# A helical minibinder on the strands of a cupin domain

The starting design was a 73-residue minibinder whose third and fourth helices, with the loop between them, lay against the strands and loops of its target, an (S)-ureidoglycine aminohydrolase cupin domain-containing protein. All structures and binding effects described here were computed, not measured.

Target sequence: MNNQSMEIRIEKNPTQQRLKELGISHWPIWEKEVSKFDWHYPEEETCYLLEGEAIISSANNKPIRIVQGDLVVFPKGLSCQWEIVKKVKKHYKIG

Starting binder sequence: QRELEEELKRLVEQAVEEDASDEEIEELAREIIERAGSVALARRILDFIYSIYHSQQSDVAMKLFQAVAKYLQ

Co-folded model of the target and the binder:
């Protein structure tokens, strides 16, 4: 059985054209105050951070910092811990 | 179909509010799939369940999501 990397992908500051092509403005919004919590992704989630800063850690990866302007893809099956360092507001979409 | 979609969403909300058991969650997942009758509507209900998981971090919502998604593989 091969181990599979659960890689989080980050695109920094995508253009407005790119965001428009993705349809970001139609995705639901999520907000979270400064906190720490565990999270599991039953499906791939793409999100675009409108505000804030968070650190994402998992057992097999070094911590990843995400900030305002990041377009982030969390892979299906990822279990991680979110640490919200500054209040986060993001658009998100699954699949 | 709009009235059906709203009814199925209400059933999801009720299950979360009432802290449905694992058996009740599986029964509801089967009901959602049967009554939706199409992949498109079932997917919209799945998205709604995910939004509840996202906003409330509900274990019931996560389990219901997984149960419904299993039928859409």
């Amino acid at each position: 059985m091969n181990n599979q990397s659960m890689e989080i992908r980050i695109e920094k500051n995508p253009t407005q054209q790119r965001l428009k092509e993705l349809g970001i403005s139609h995705w639901p919004i999520w907000e979270k105050e400064v906190s720490k919590f565990d999270w599991h992704y039953p499906e791939e989630e793409t999100c675009y951070l409108l505000e804030g800063e968070a650190i994402i850690s998992s057992a097999n990866n070094k911590p990843i910092r995400i900030v305002q302007g990041d377009l982030v893809v969390f892979p299906k099956g990822l279990s991680c811990q979110w640490e919200i360092v500054k209040k986060v507001k993001k658009h998100y979409k699954i699949g | 179909q709009r009235e059906l979609e709203e009814e199925l969403k209400r059933l999801v909300e009720q299950a979360v509010e009432e802290d449905a058991s694992d058996e009740e969650i599986e029964e509801l997942a089967r009901e959602i799939i049967e009554r939706a009758g199409s992949v498109a509507l079932a997917r919209r209900i799945l998205d709604f369940i995910y939004s509840i998981y996202h906003s409330q971090q509900s274990d019931v919502a996560m389990k219901l999501f997984q149960a419904v998604a299993k039928y859409l593989q």

On binder helix 3, Y50 and H54 both hydrogen-bonded to target E45, with H54 set among target W30, W39 and Y92. Binder Y53 lay against target W39 and hydrogen-bonded to the backbone of target H40. From the binder's loop, Q57 reached target F37 and W39, while M62 and F65 of helix 4 gathered around target P42.

## The connecting loop and its flanking helices

The first design carried Q57M, replacing the glutamine that rested on target F37 and W39. The mutation was expected to help, and this design became the current lead. Methionine kept both aromatic partners, and binder Y53 gained contact with target P42. A flexible thioether probably suited the rings better than a polar amide, which is costly to strip of water.

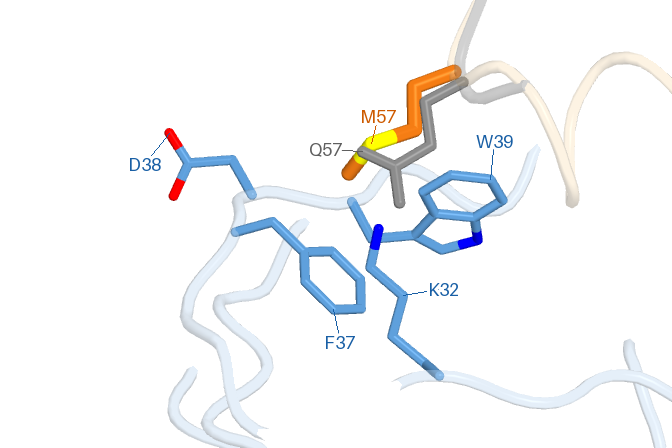
Binder mutation Q57M, with the old side chain in gray, the new one in orange, and target K32, F37, D38 and W39 in blue. The close-ups each come from a single predicted structure, whose polar contacts are dashed; the text counts only contacts that most of the models share.

D47L+F65G changed an aspartate that grazed target I94 and a phenylalanine that covered target P42, E43 and I94. The pair was expected to hurt and was dropped. L47 remained peripheral, G65 made no lasting contact, and the binder shifted, separating its Y50 from target E45 and Y92. Loss of the ring was a plausible cause, although neither mutation was tried alone.

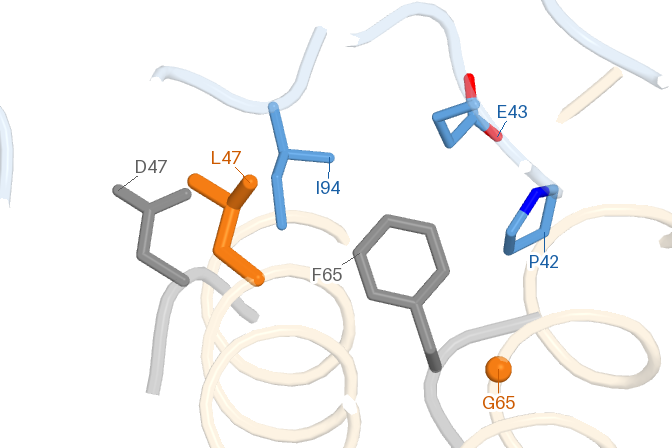
Binder mutations D47L+F65G beside target P42, E43 and I94.

## The aromatic cluster around target W30 and W39

In H54M+Q66E, the outgoing histidine had hydrogen-bonded to target W30 and E45 amid the aromatic rings, while the glutamine had only brushed target P42. Together the mutations were expected to help, and both joined Q57M in the current lead. M54 gave up the side-chain hydrogen bonds but kept a backbone bond to target W30 and its packing against W30, W39 and Y92. E66 settled onto target P42. Nonpolar packing may have compensated for the lost bonds, but the gain could not be assigned to either mutation.

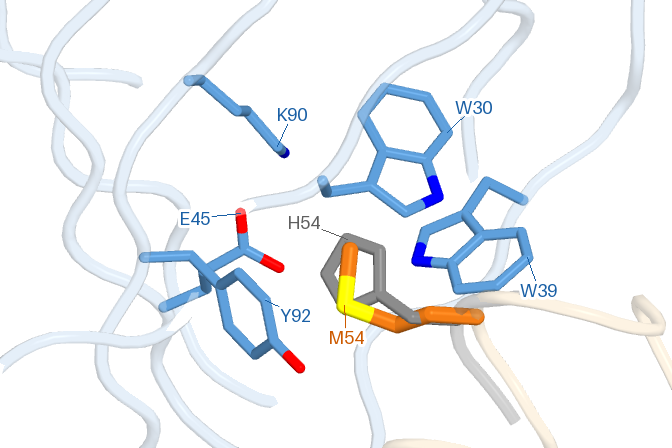
Binder mutation H54M among target W30, W39, E45, K90 and Y92.

M57Q restored the original loop residue where methionine now touched target K32, F37 and W39. This reversal was expected to hurt, so methionine stayed. Glutamine still met the rings but not K32. The result again suggested that this aromatic patch preferred the less polar of the two side chains.

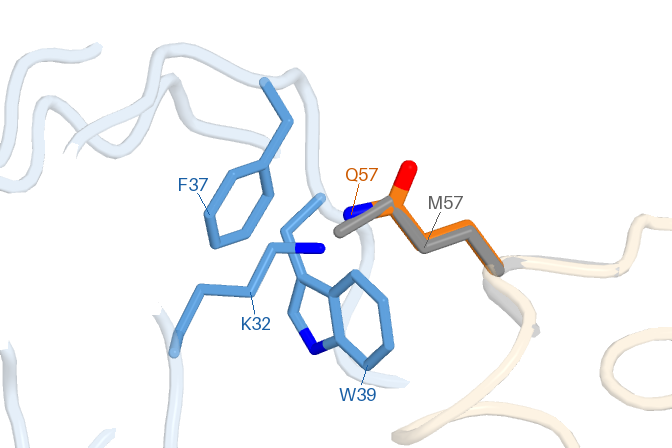
Binder mutation M57Q next to target K32, F37 and W39.

M54K+S55D placed charges at the methionine lying against target W30, W39 and Y92 and at a serine with no stable target contact. Expected to hurt, the combination was set aside. K54 preserved the packing and formed a salt bridge with target E45, though close to the like charge of target K90. D55 skimmed target W30. The cost could have come from either new charge or from their pairing.

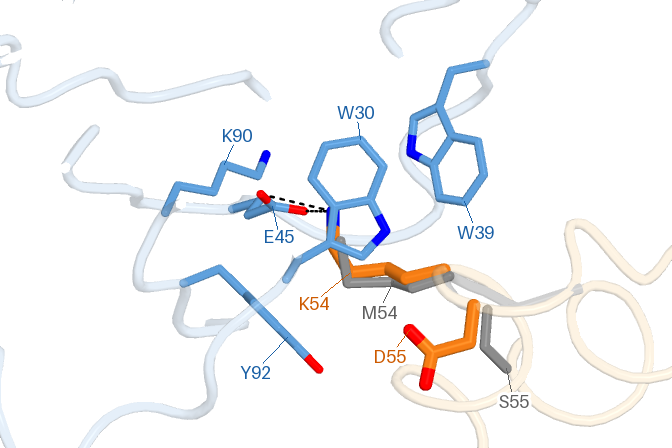
Binder mutations M54K+S55D with target W30, W39, E45, K90 and Y92.

## Helix 3 and target E45

Y50M+M54V altered the tyrosine that hydrogen-bonded to target E45 and lay on P42, Y92 and I94, along with the methionine in the aromatic cluster. The mutations were expected to hurt badly and were not kept. M50 reached target E43 but lost Y92 and the E45 bond, while V54 fell short of target W39. Both losses probably loosened the center of the interface, and valine is also a poor helix former.

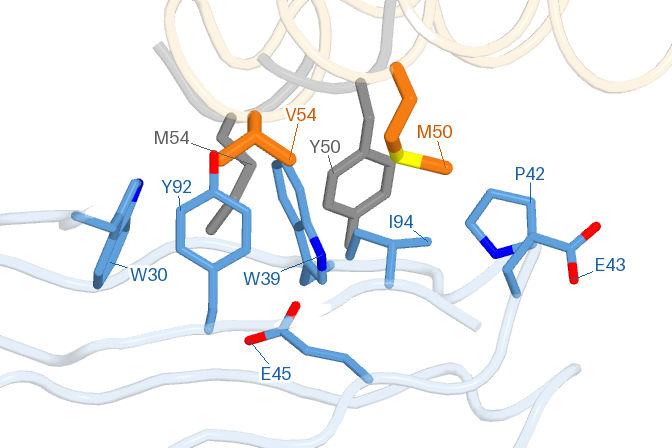
Binder mutations Y50M+M54V facing target W30, W39, P42, E45, Y92 and I94.

L46K replaced a helix 3 leucine that had no persistent contact with the target. It was expected to make little difference, and the current lead stood. Lysine found no partner either. Elsewhere, binder M62 gained contact with target P42 and binder Y50 lost its bond to target E45, changes that may have offset each other.

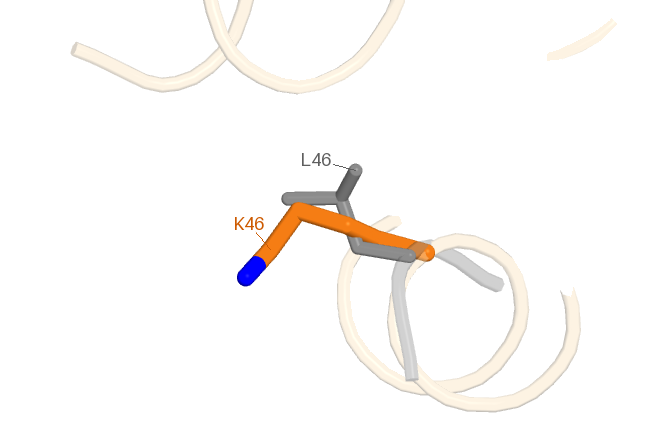
Binder mutation L46K, with no target residue near enough to be drawn.

Y50F+M54Q removed the hydroxyl that bonded to target E45 and put an amide where methionine met target W30, W39 and Y92. This was expected to hurt severely, and neither mutation was retained. F50 kept the tyrosine's packing without its hydrogen bond. Q54 stayed among the rings and bonded to target Y92, but the backbone bond to W30 disappeared, as did the contact of binder M57 with target K32. With most packing intact, the lost hydrogen bonds seemed the likeliest explanation.

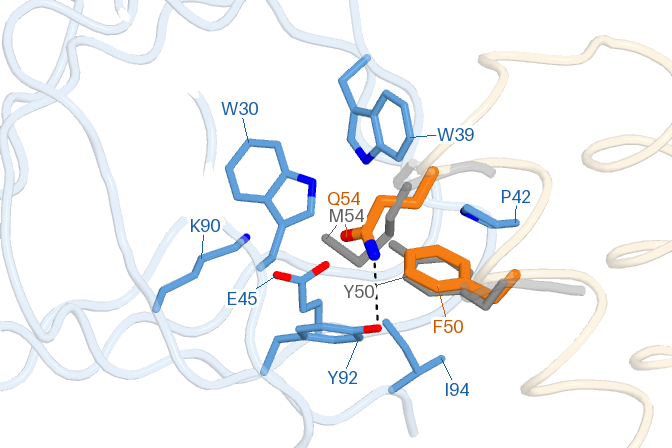
Binder mutations Y50F+M54Q near target W30, W39, P42, E45, Y92 and I94.

## The target surface from F37 to E43

Y53L+M57W exchanged the tyrosine that touched target W39 and P42 and bonded to the H40 backbone, together with the methionine on target K32, F37 and W39. The pair was expected to hurt greatly and was discarded. The binder could no longer be placed reliably, so no contacts could explain the result. Leucine cannot make a side-chain hydrogen bond, and tryptophan may have crowded the loop.

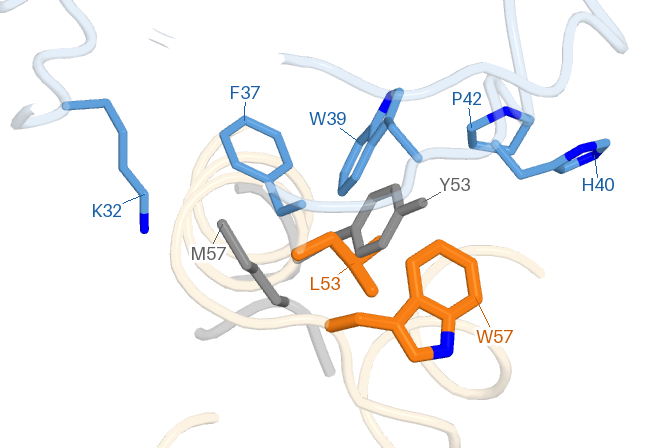
Binder mutations Y53L+M57W with target K32, F37, W39, H40 and P42.

M54H+M57Q returned both methionines flanking target W39 to their starting identities. Undoing them was expected to hurt, and the current lead was unchanged. H54 hydrogen-bonded to target W30, E45 and K90, while Q57 touched only W39. Since M57Q had been unfavorable alone, histidine was not necessarily at fault, but its added bonds did not rescue the design.

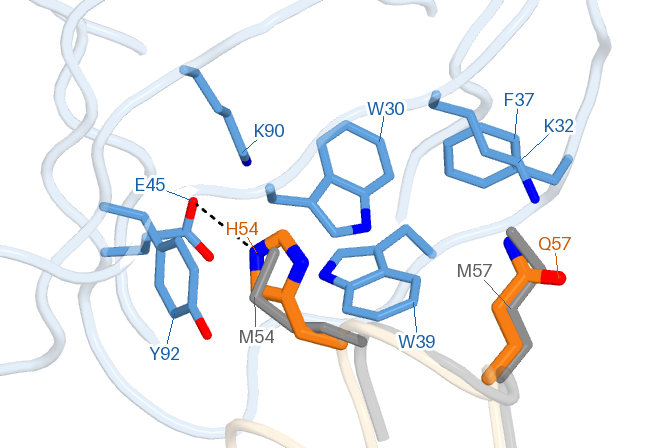
Binder mutations M54H+M57Q among target W30, K32, F37, W39, E45, K90 and Y92.

M57L+F65Y made conservative changes to the methionine on target K32, F37 and W39 and the phenylalanine on target P42, E43 and I94. These were expected to hurt and went no further. L57 lost target K32. Y65 gained a hydrogen bond to target E43 but left I94, and binder Y50 lost its hold on target E45 and Y92. The new hydroxyl may have drawn the helices out of position, although leucine could also have contributed.

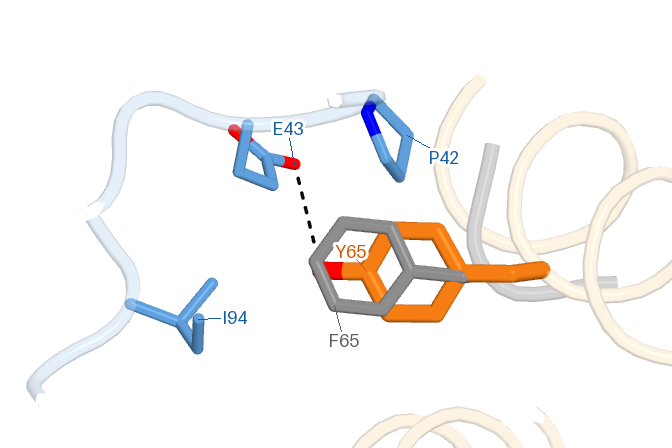
Binder mutation F65Y beside target P42, E43 and I94.

M57V+F65R shortened the side chain on target F37 and W39 and swapped the ring over target P42 and I94 for a charged group. The changes were expected to hurt heavily and were rejected. No dependable binding arrangement emerged. Valine may have lacked reach, and arginine may have been too polar for the proline and isoleucine surface.

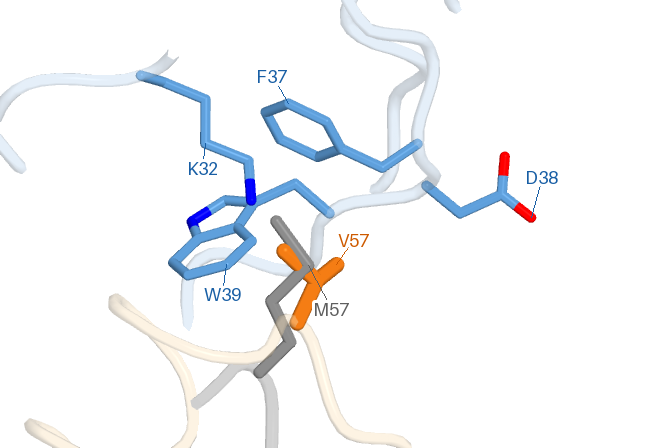
Binder mutation M57V near target K32, F37, D38 and W39.

M57W then appeared alone, enlarging the residue that lay against target K32, F37 and W39. It was expected to hurt sharply, and methionine remained. The binder's placement was again uncertain, so this mutation by itself could have accounted for the outcome of Y53L+M57W. Despite its aromatic character, the site seemed unable to accommodate a large, rigid indole.

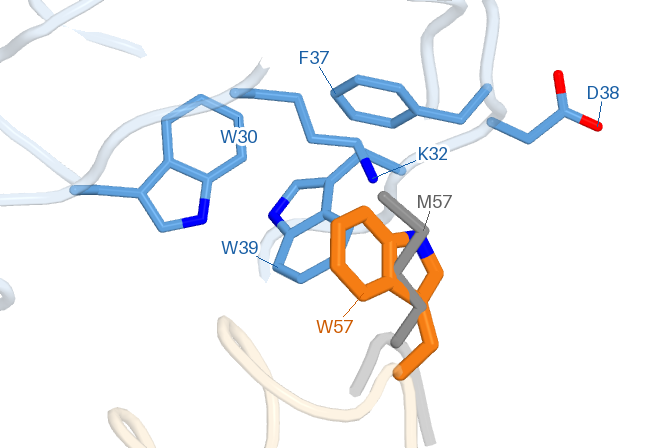
Binder mutation M57W with target W30, K32, F37, D38 and W39.

## The target strand bearing K90, Y92 and I94

D47H+M54K changed an aspartate with no settled target contact and the methionine among target W30, W39 and Y92. This pairing was expected to help, and the design became the current lead. H47 rested on target I94. K54 kept the aromatic packing and the backbone bond to target W30 and formed a salt bridge with E45, still near K90. Binder M57 let go of target K32, apparently a dispensable contact.

Lysine can lay its hydrocarbon stem along rings while its tip meets an acid. Yet it had made the same contacts in the unfavorable M54K+S55D, so the difference probably lay in gaining H47, avoiding D55, or both.

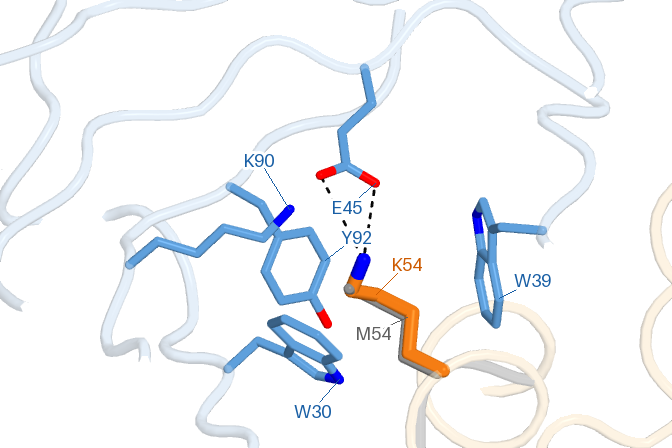
Binder mutation M54K among target W30, W39, E45, K90 and Y92.

Y50R+F65Y altered both binder rings that lay on target P42 and I94, including the tyrosine bonded to target E45. The mutations were expected to hurt a great deal and were left behind. With no trustworthy placement, the cause stayed uncertain. Arginine could in principle have paired with E45, but probably could not replace the ring's packing, and F65Y had already featured in an unfavorable design.

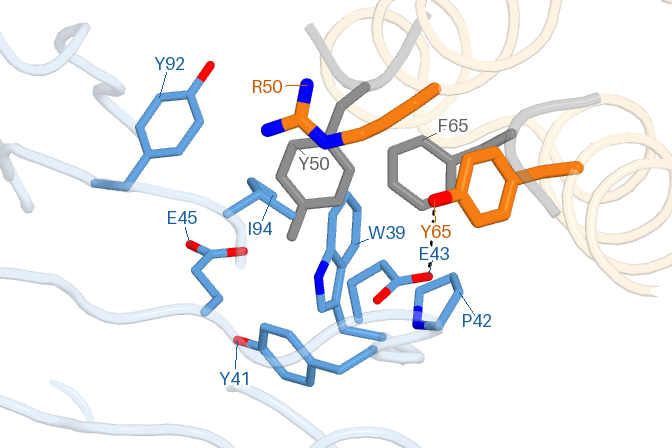
Binder mutations Y50R+F65Y facing target W39, P42, E43, E45, Y92 and I94.

## Outlying positions and the contacts around target H40

Q14R+I52V involved binder residues on helices 1 and 3, neither in regular contact with the target. The pair was expected neither to help nor to hurt appreciably and was not adopted. Both replacements also stayed clear of the target, which likely explained the indifference.

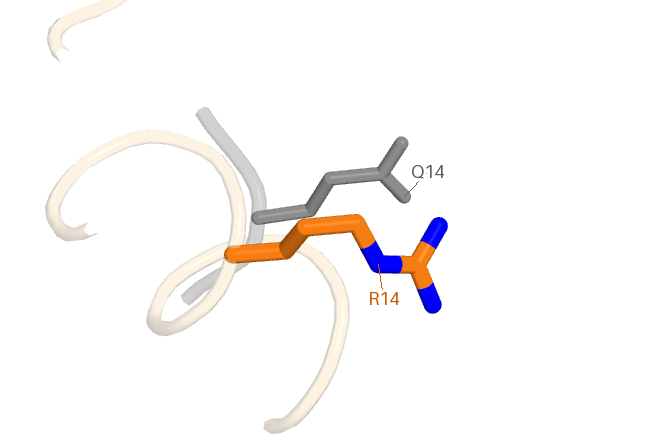
Binder mutation Q14R, with no target residue close enough to appear.

Y53S+K54F replaced the tyrosine bonded to the target H40 backbone and the lysine paired with target E45. Expected to hurt markedly, it did not displace the current lead. S53 retained only target W39. F54 met target W30, F37, W39 and W82, but lost Y92, the salt bridge and the backbone bond. Binder H47 picked up target P28 and Y92, while binder E66 left target P42. The new contacts apparently could not make up for the lost anchors.

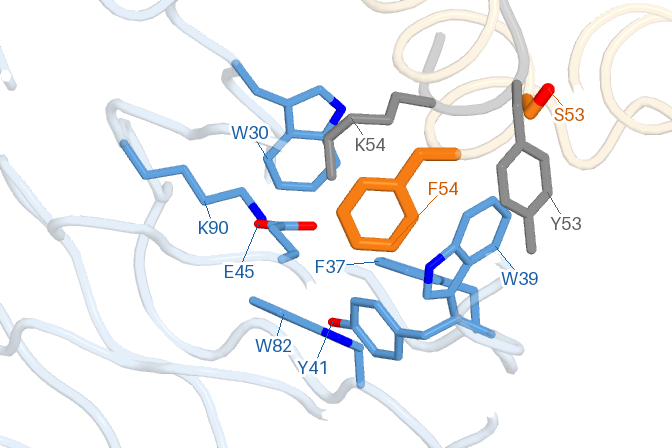
Binder mutations Y53S+K54F with target W30, F37, W39, E45 and W82.

D19G+M62R changed a binder loop aspartate that had no steady partner on the target and a helix 4 methionine that only grazed target H40. The mutations were expected to help, and both were carried forward. R62 lay against H40, while G19 remained out of contact. Arginine's longer reach and flat guanidinium group may have suited the histidine ring, though an effect of glycine on the binder's loop could not be excluded.

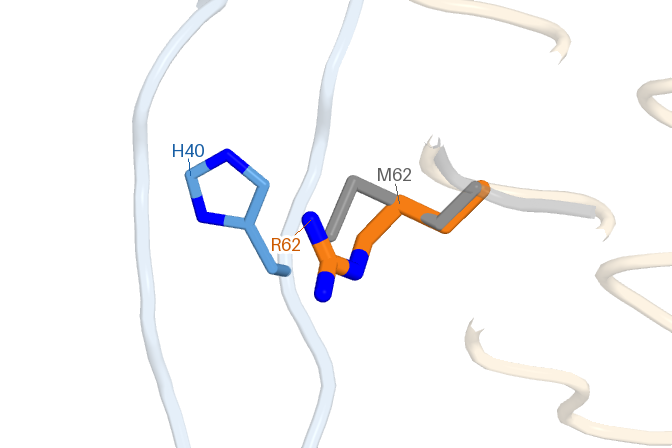
Binder mutation M62R beside target H40.

## The interface as a whole

That design was the best overall. It differed from the start by D19G+D47H+H54K+Q57M+M62R+Q66E, had a confidently modelled interface, and was predicted to bind far better.

Final binder sequence: QRELEEELKRLVEQAVEEGASDEEIEELAREIIERAGSVALARRILHFIYSIYKSQMSDVARKLFEAVAKYLQ

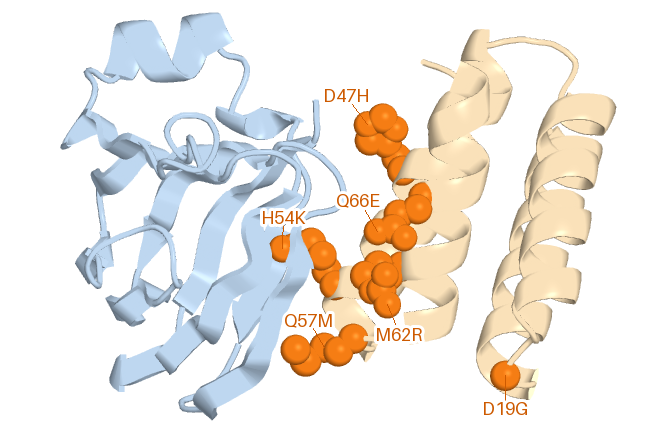
The whole final complex, with the target in pale blue, the binder in pale orange, and side chains that differ from the start as orange spheres.

The predictions favored an aromatic framework on the binder: Y50 covering target P42, Y92 and I94 while bonding to E45, Y53 lying on target W39 and P42 while bonding to the H40 backbone, and F65 over target P42, E43 and I94. Every design that replaced one of these fared worse, although each also carried another mutation. The cleanest evidence concerned binder position 57, where flexible, nonpolar methionine on target F37 and W39 outperformed both glutamine and tryptophan.

At binder position 54, the favored designs had a long, unbranched side chain, methionine or lysine (the latter alongside H47), spanning target W30, W39 and Y92 with the backbone bond to W30 intact. At the rim, binder H47, R62 and E66 added contact with target I94, H40 and P42 respectively, each as part of a favorable pair. The predictions argued against shrinking the aromatic anchors, putting a bulky ring at binder position 57, or accepting a new hydrogen bond at the expense of the one between binder Y50 and target E45.